# Building a Minibinder Interface on a Homeobox Domain

## The target and its site

The target was a homeobox domain-containing protein from Adineta ricciae, and the sequence used may be only one domain of it. Homeodomains are typically small helical domains that bind DNA. In what follows, structures and binding effects alike were computed, not measured.

Target sequence: MIDNIQYWNYLARCASALKQVEHRLTNEQIIYLNQYYTVKKTPSVSEIQLICAKFNMKGIWWLVDIEYWFCGRRLAEEEIQQRRRLAKKAAA

The binder was a minibinder of 82 residues, with helices joined by loops.

Starting binder sequence: DEEEEEEELLISMLSGDPRVQAAAERMLQKLKDFKSMIKFRFAAGEISEEEYEALREELRQSRKGFRKYLREAIRELRRRAA

Co-folded model of the target and the binder:
């Protein structure tokens, strides 16, 4: 039960972080992240470090922010797919 | 964790400035999430022991800077209240 609450809180942070992180990025950086996402939805730590280096961003604060972005992006995609599945079920 | 308890105590002392306190709470949560992330990726074999130790050291330095930031914010809050 406590683990489930901690997990839900983490997911909530990722979901809210998507827009919060994008507010601190340029449009070019957001385009880059979305293009990266089409290639690899879950980058490794070293891949996130390379993205941060490309953006001239240093420190663990940005590593966490980029990690949050990818997690939030996956959650948004999963939520859209879930809505479509439920809509099909209701129509059937 | 004694460092996390200290950081939580310091943040509680910022209740006089809710905007700063909320920002500090978000920063602490990022440190916690970073710690969890590198631990899980190391356990999964996604980062080497050398990479893990380097990231742990970076975390340690960031926590020191964070506590310094918190103490400075508390001092400024008390100065304004006087």
């Amino acid at each position: 039960m406590i683990d489930n609450i901690q997990y839900w809180n983490y997911l909530a942070r990722c979901a809210s972080a998507l827009k919060q992180v994008e507010h601190r990025l340029t449009n070019e950086q957001i385009i880059y992240l979305n293009q990266y996402y089409t290639v690899k939805k879950t980058p490794s730590v070293s891949e996130i470090q390379l993205i941060c280096a490309k953006f001239n961003m240093k420190g663990i604060w940005w590593l966490v922010d980029i990690e949050y972005w990818f997690c939030g992006r996956r959650l948004a995609e999963e939520e859209i797919q879930q809505r479509r599945r439920l809509a099909k079920k209701a129509a059937a | 964790d004694e460092e996390e308890e200290e950081e939580e105590l310091l943040i509680s002392m910022l209740s006089g400035d809710p905007r700063v306190q909320a920002a500090a709470e978000r920063m602490l949560q990022k440190l916690k999430d970073f710690k969890s992330m590198i631990k899980f990726r190391f356990a999964a074999g996604e980062i080497s022991e050398e990479e893990y130790e380097a990231l742990r050291e970076e975390l340690r330095q960031s926590r020191k800077g964070f506590r310094k930031y918190l103490r400075e914010a508390i001092r400024e809050l008390r100065r304004r209240a006087a």

The target site combined a greasy patch (I60, W61, L63, V64) with tyrosines (Y7, Y10, Y68) and charged residues (R13, R24, D65, E67). V45 and P43 lay beside it, as did the chain start, M1 and I2. The starting binder met this surface mostly through its helix 2, with support from helix 3. Each mutant below was compared with the parent sequence, meaning the best design up to that point.

## Helix 2 and the neighboring loop

The first mutant carried F34I and R41L in helix 2 and I47F in the loop. Mutant versus parent sequence, predicted binding: a large advantage to the parent, which was kept. In the parent, F34 packed against target I60, L63 and V64, while R41 formed a salt bridge with E67 and a hydrogen bond to the backbone of P43. I47 touched V45. The mutant had no reliably modelled pose, so its new contacts cannot be read. Leucine cannot replace arginine's charge, which may have contributed.

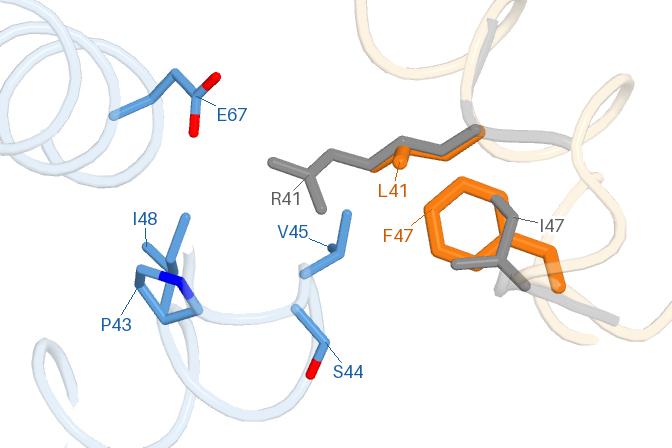
Binder substitutions R41L and I47F, laid onto the earlier design's pose, with the old side chains gray, the new ones orange and target residues P43, S44, V45, I48 and E67 blue. Throughout, dashed lines are the polar contacts of just the one model drawn; the discussion ignores those that don't recur across predictions.

The next mutant combined Q29D, F34Y and M37N, all in helix 2. Given these substitutions, the binder was likely to bind the target much worse, so the parent sequence stayed. Q29 had packed against target R13, F34 against the I60, L63 and V64 patch, and M37 against E67. Again the model settled on no trustworthy placement. One plausible factor was polarity, since Y34 and N37 both brought polar groups to positions held by hydrophobic side chains.

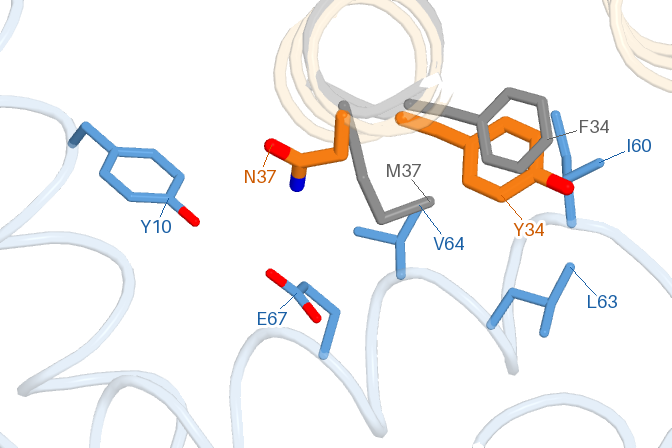
Binder substitutions F34Y and M37N, laid onto the earlier design's pose, near target residues Y10, I60, L63, V64 and E67.

M27T, in helix 2, was then paired with I47Y, in the loop. Engineered into the parent sequence, the pair was predicted to loosen binding severely, and it was dropped. M27 had packed against target W61, and I47 against V45. Threonine is smaller and more polar than methionine, so weaker cover over W61 was a reasonable suspicion. With no dependable pose and two changes made together, neither could be blamed.

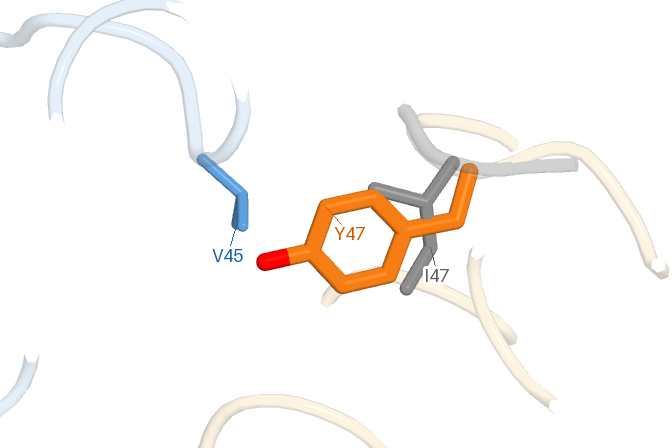
Binder substitution I47Y, laid onto the earlier design's pose, near target residue V45.

## The helix 2 face toward Y10

The following mutant held A22R and S36I in helix 2 and A82V at the chain's end. Its predicted affinity class was improved, and it became the new parent sequence. Neither R22 nor V82 made a steady contact with the target. I36, however, packed against target Q6 and Y10, where S36 had made no steady contact. Added hydrophobic contact probably helped, though the three changes were not separated. The backbone of M27 also gained a hydrogen bond to W61.

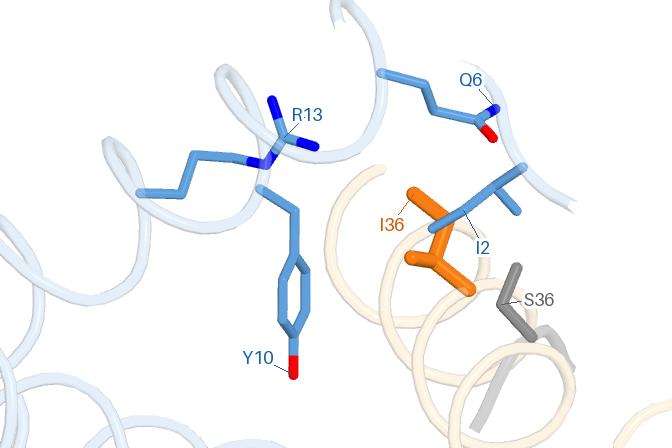
Binder substitution S36I near target residues I2, Q6, Y10 and R13.

L31T, I36M and R41Y came next, all in helix 2. Mutant versus parent sequence, predicted binding: advantage to the parent, which was retained. T31 kept its contact with target W61 but lost I60. M36 exchanged Q6 for I2 while holding Y10. Y41 still packed against V45, but a hydrogen bond to E67 replaced R41's salt bridge, and the bond to the P43 backbone was gone. The loss of charge pairing and of greasy surface offers a likely, though shared, explanation.

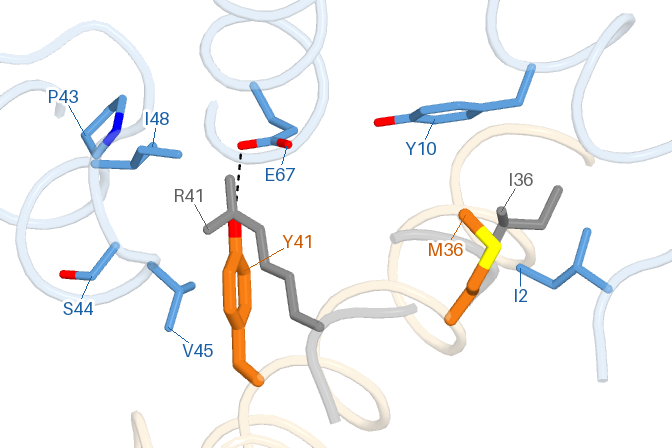
Binder substitutions R41Y and I36M near target residues I2, Y10, P43, S44, V45, I48 and E67.

## Helix 3 and the I60 patch

Another mutant joined I47T in the loop to E51R and F66R in helix 3. If given these three, the binder was expected to bind the target far worse, and the parent sequence stood. I47 had only a marginal contact with target V45, and E51 had none that was steady, whereas F66 packed against W61. Putting a charged arginine in place of that aromatic ring may have been costly. No confident pose emerged to test the idea.

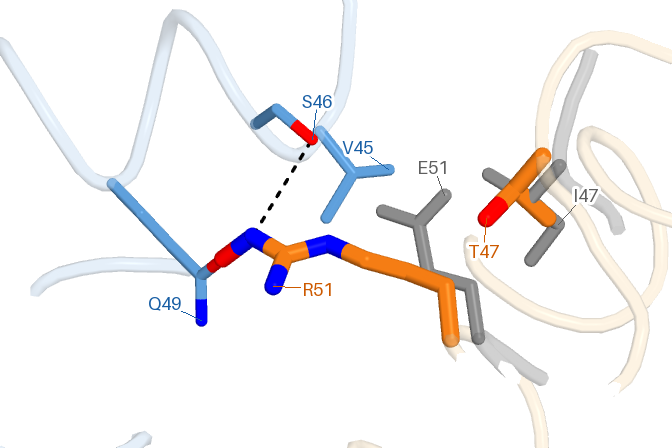
Binder substitutions E51R and I47T near target residues V45, S46 and Q49.

I36T, in helix 2, was next combined with E58L, in helix 3. Engineered into the parent sequence, the pair was predicted to preserve binding, with no real difference either way, and the parent was kept. T36 made only slight contact with target I2 and Y10, and L58 only grazed L63, where E58 had packed against I60. Meanwhile, M37 gained V45 and L59 gained I60. These gains may have offset the weaker contacts.

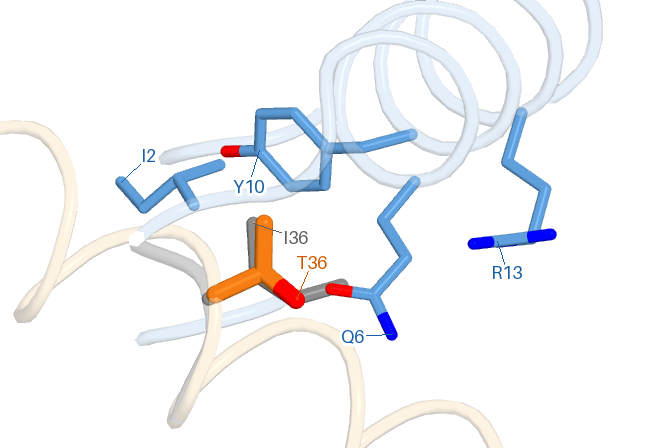
Binder substitution I36T near target residues I2, Q6, Y10 and R13.

A43E, in helix 2, was tested with E58F, in helix 3. The predicted affinity class was improved, and this mutant became the parent sequence. E43 formed a hydrogen bond to the backbone of target M1, where A43 had made no steady contact. F58 packed against both I60 and L63, while E58 had reached only I60. An aromatic ring suits such greasy neighbors better than a charged glutamate, but the two substitutions shared the credit.

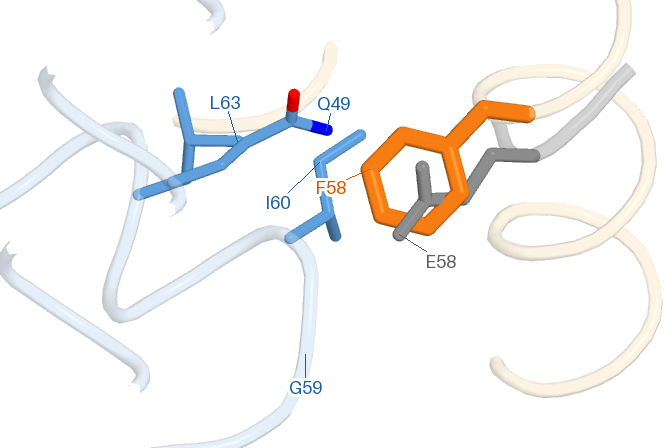
Binder substitution E58F near target residues Q49, G59, I60 and L63.

A further mutant carried E7I in helix 1, F40H in helix 2 and F58W in helix 3. Mutant versus parent sequence, predicted binding: advantage to the mutant, which was carried forward as the new parent. I7 made no steady target contact, and H40 packed against target Y7 just as F40 had. W58 kept I60 and L63 and added G59. The larger aromatic surface was a likely contributor, although the gain was not isolated to it.

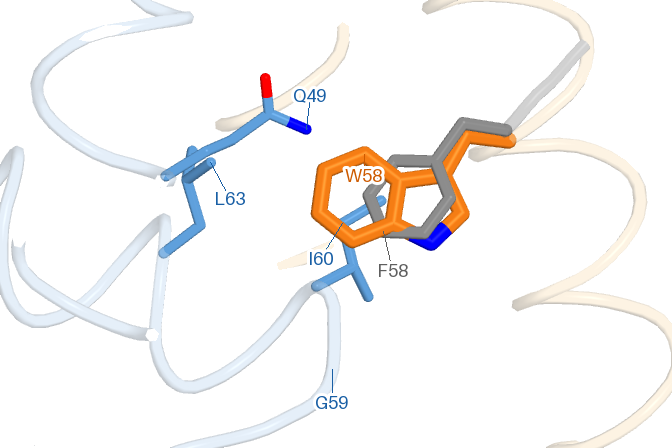
Binder substitution F58W near target residues Q49, G59, I60 and L63.

## The greasy patch and its charged surroundings

L31Y, F34Y and K39L, all in helix 2, were then introduced together. With them, the binder was likely to bind the target much worse, and the parent sequence remained. Y31 kept target I60 but lost W61; Y34 kept I60 and V64 but lost L63. L39 still packed against I2. H40 gained a hydrogen bond to Y7, yet W58 lost G59 and L59 lost I60. Tyrosine's polar hydroxyl may have fitted this greasy patch poorly.

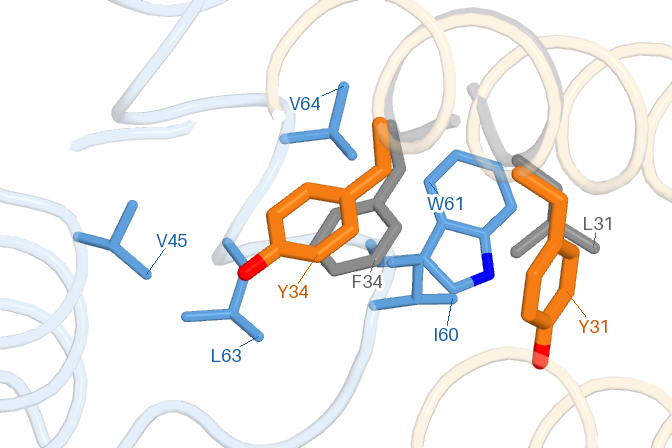
Binder substitutions F34Y and L31Y near target residues V45, I60, W61, L63 and V64.

D33W and M37V followed, both in helix 2. Engineered into the parent sequence, they were predicted to loosen binding drastically, and they were not adopted. D33 had packed against target Y10, R13 and Y68, with a salt bridge to R13 and a hydrogen bond to Y68. M37 had touched Y10, V45 and E67. Tryptophan has no negative charge to pair with R13, a probable weakness, but the mutant's pose was too uncertain to show it.

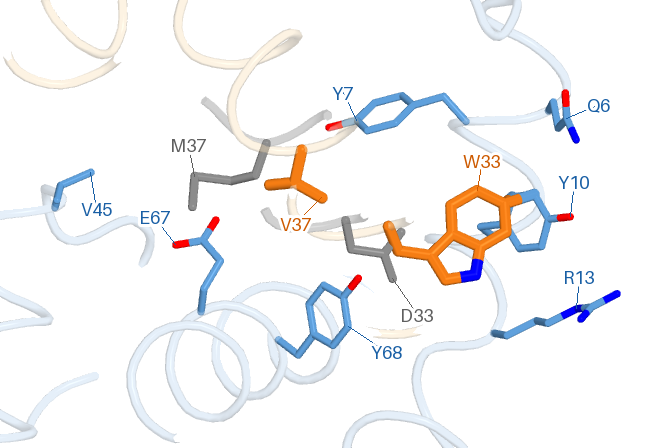
Binder substitutions D33W and M37V near target residues Q6, Y7, Y10, R13, V45, E67 and Y68.

The next helix 2 mutant contained L31I, F34I and R41K. Its predicted affinity class was badly compromised, so the parent sequence was kept. I31 lost target I60, and I34 lost L63. K41 preserved the salt bridge with E67 and the packing on V45, but not the hydrogen bond to the backbone of P43. Positive charge alone therefore did not reproduce all of arginine's contacts. Losses at three positions together probably weakened the fit.

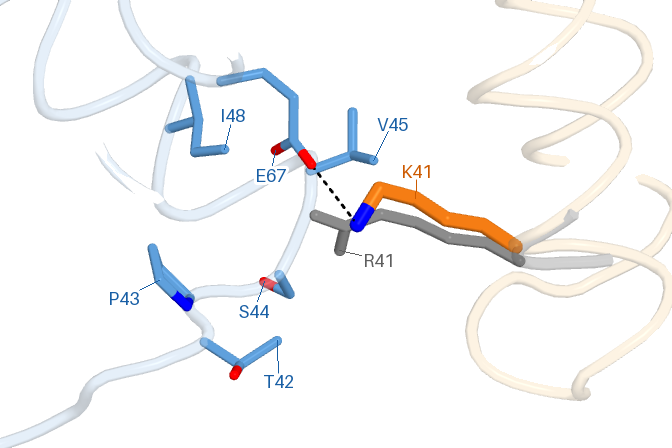
Binder substitution R41K near target residues T42, P43, S44, V45, I48 and E67.

F34W and E43W, again in helix 2, were made as a pair. Mutant versus parent sequence, predicted binding: advantage to the parent, which was retained. W34 still packed against target I60, L63 and V64. W43 touched I2 but lost the contact with M1 and the hydrogen bonds that E43 had made to the backbones of M1 and I2. Losing that polar contact may have mattered, since tryptophan has no acidic group to replace it.

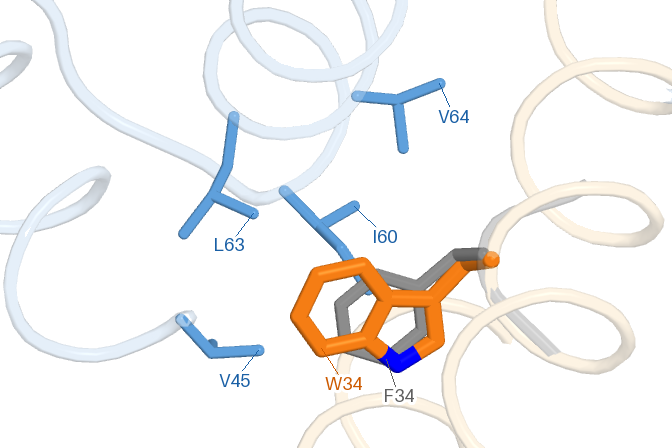
Binder substitution F34W near target residues V45, I60, L63 and V64.

M37K, in helix 2, was grouped with E51T and L59N in helix 3. If given all three, the binder was expected to bind the target far worse, and the parent sequence held. M37 had packed against target Y10, V45 and E67, and L59 against I60, while E51 had only slight contact with V45 and S46. Polar asparagine seemed a poor partner for I60. The pose was unresolved, however, and K37's possible attraction to E67 was evidently not enough.

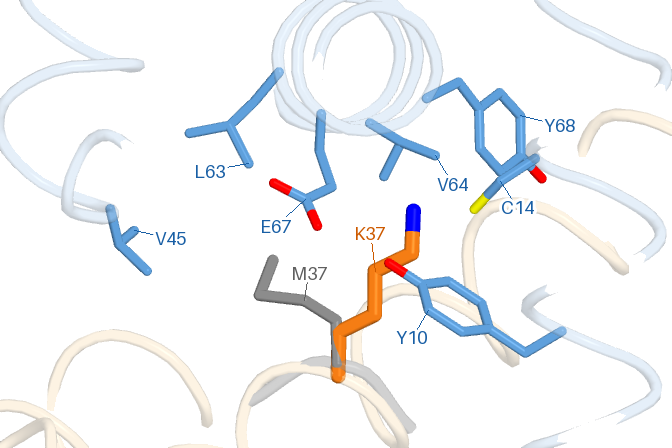
Binder substitution M37K, laid onto the earlier design's pose, near target residues Y10, C14, V45, L63, V64, E67 and Y68.

K30W and M37H, in helix 2, were joined by F66Y in helix 3. Engineered into the parent sequence, the trio was predicted to loosen binding by a wide margin, and it was set aside. K30 had formed a salt bridge with target D65 and packed against W61, V64 and Y68, despite the like charge of nearby R24. Tryptophan could not keep that salt bridge, a likely cost. No reliable pose separated this from the effects at M37 and F66.

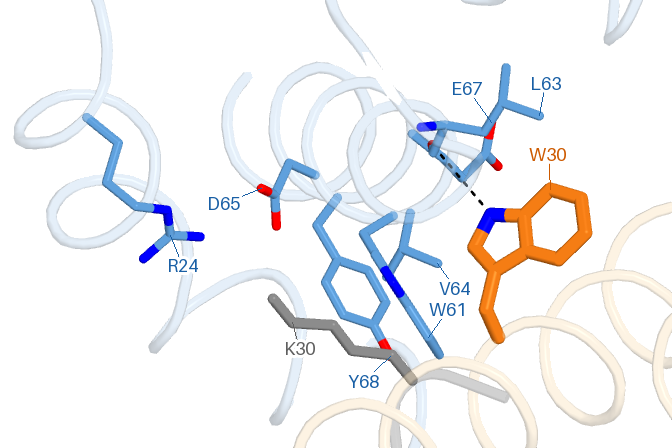
Binder substitution K30W near target residues R24, W61, L63, V64, D65, E67 and Y68.

## The edges and the core of the contact

K39A, in helix 2, was tried with L55F, in helix 3. The predicted affinity class was unaltered, and the parent sequence stayed in place. A39 had only faint contact with target I2, where K39 had packed more firmly. F55 packed against V45, as L55 had. Both of these side chains were hydrophobic, which may explain why the exchange at position 55 was tolerated.

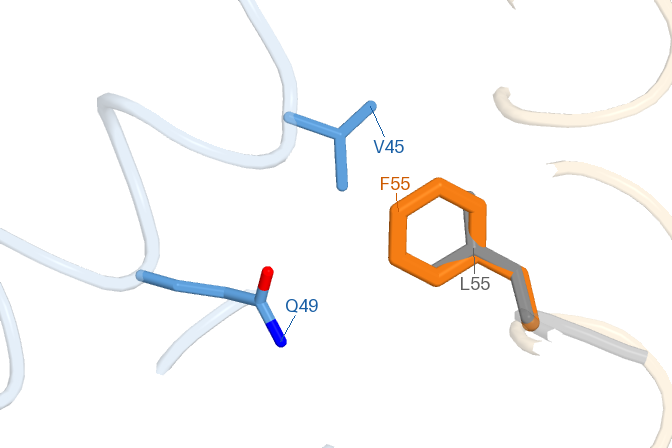
Binder substitution L55F near target residues V45 and Q49.

F34W, I36L and E43S were then combined in helix 2. Mutant versus parent sequence, predicted binding: a large advantage to the parent, which was kept. W34 retained target I60, L63 and V64 and added V45. L36 kept Q6 and Y10 and added Y7. S43, in contrast, had no steady contact, so E43's hydrogen bonds to the backbones of M1 and I2 were lost. That loss may have contributed, but the contacts do not fully account for so large a drop.

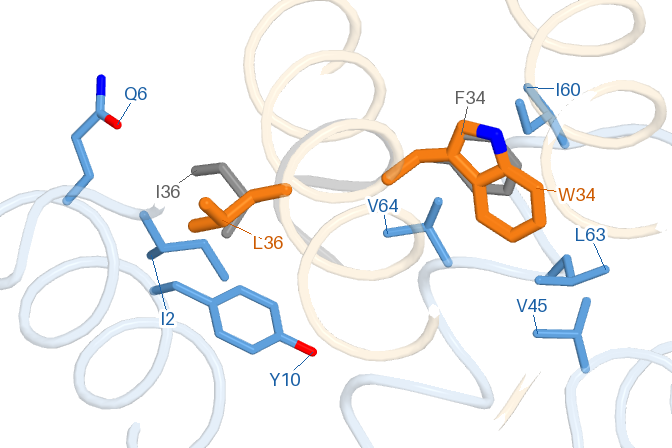
Binder substitutions F34W and I36L near target residues I2, Q6, Y10, V45, I60, L63 and V64.

D33Q, in helix 2, was paired with F66W, in helix 3. Given both, the binder was likely to bind the target much worse, and the parent sequence was retained. D33 had its salt bridge with target R13, and F66 its packing against W61. Glutamine is polar but uncharged, so it could not maintain the salt bridge. The effect of W66 remained unclear, because no firm pose was obtained.

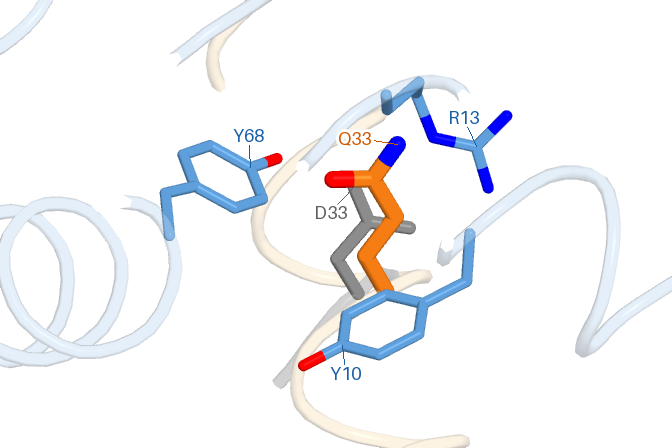
Binder substitution D33Q, laid onto the earlier design's pose, near target residues Y10, R13 and Y68.

D33Y and F34M, in helix 2, were combined with F66E in helix 3. Engineered into the parent sequence, they were predicted to loosen binding greatly, and they were rejected. The mutant gave up the negative charge facing target R13, the aromatic ring over I60, L63 and V64, and the ring against W61. Any of these could have hurt, and the uncertain pose left them unresolved.

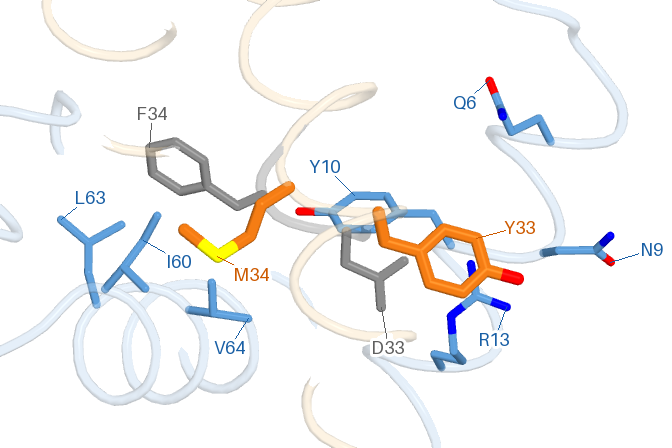
Binder substitutions D33Y and F34M, laid onto the earlier design's pose, near target residues Q6, N9, Y10, R13, I60, L63 and V64.

The best design overall was thus the mutant that had introduced E7I, F40H and F58W, on top of A22R, S36I, A43E and A82V. It was predicted to bind far better than the starting binder.

Final binder sequence: DEEEEEIELLISMLSGDPRVQRAAERMLQKLKDFKIMIKHRFEAGEISEEEYEALREWLRQSRKGFRKYLREAIRELRRRAV

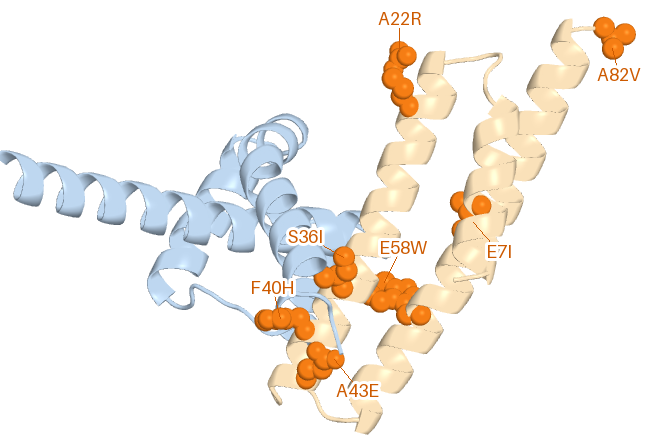
The whole final complex, with the target pale blue, the binder pale orange and the side chains that differ from the start shown as orange spheres.

## What this target wants from a binder

The predictions favored a binder whose helix 2 carried most of the interface and whose helix 3 completed it. At the greasy patch, they favored L31 and F34. Every replacement tried at either position belonged to a weaker mutant, including W34, which kept the original contacts. M27 and F66 were the corresponding choices against W61, though their replacements were never tested alone.

Around that patch, charge had to match. D33 faced R13, K30 faced D65, and R41 paired with E67 while also bonding to the backbone of P43. No substitute at these positions appeared in a successful mutant, and even K41, which kept its charge, lost the P43 bond. M37 is also best left alone, since N, V, K and H all occurred in much weaker mutants.

Improvement came with new contact at sites that had been little used. Position 36 favored isoleucine against Q6 and Y10, although threonine appeared in a mutant that merely tied. Position 58 favored a large aromatic, first F and then W, against I60 and L63. Position 43 favored glutamate, which bonded to the backbone at the start of the target chain. Each of these gains arrived with companion substitutions, so its own share is uncertain. Positions 39 and 55 seemed more forgiving, as A39 and F55 together left predicted binding unchanged.

The main things to avoid are polar or charged groups against the greasy patch, uncharged replacements for the salt-bridging residues, and several simultaneous changes to helix 2's central contacts.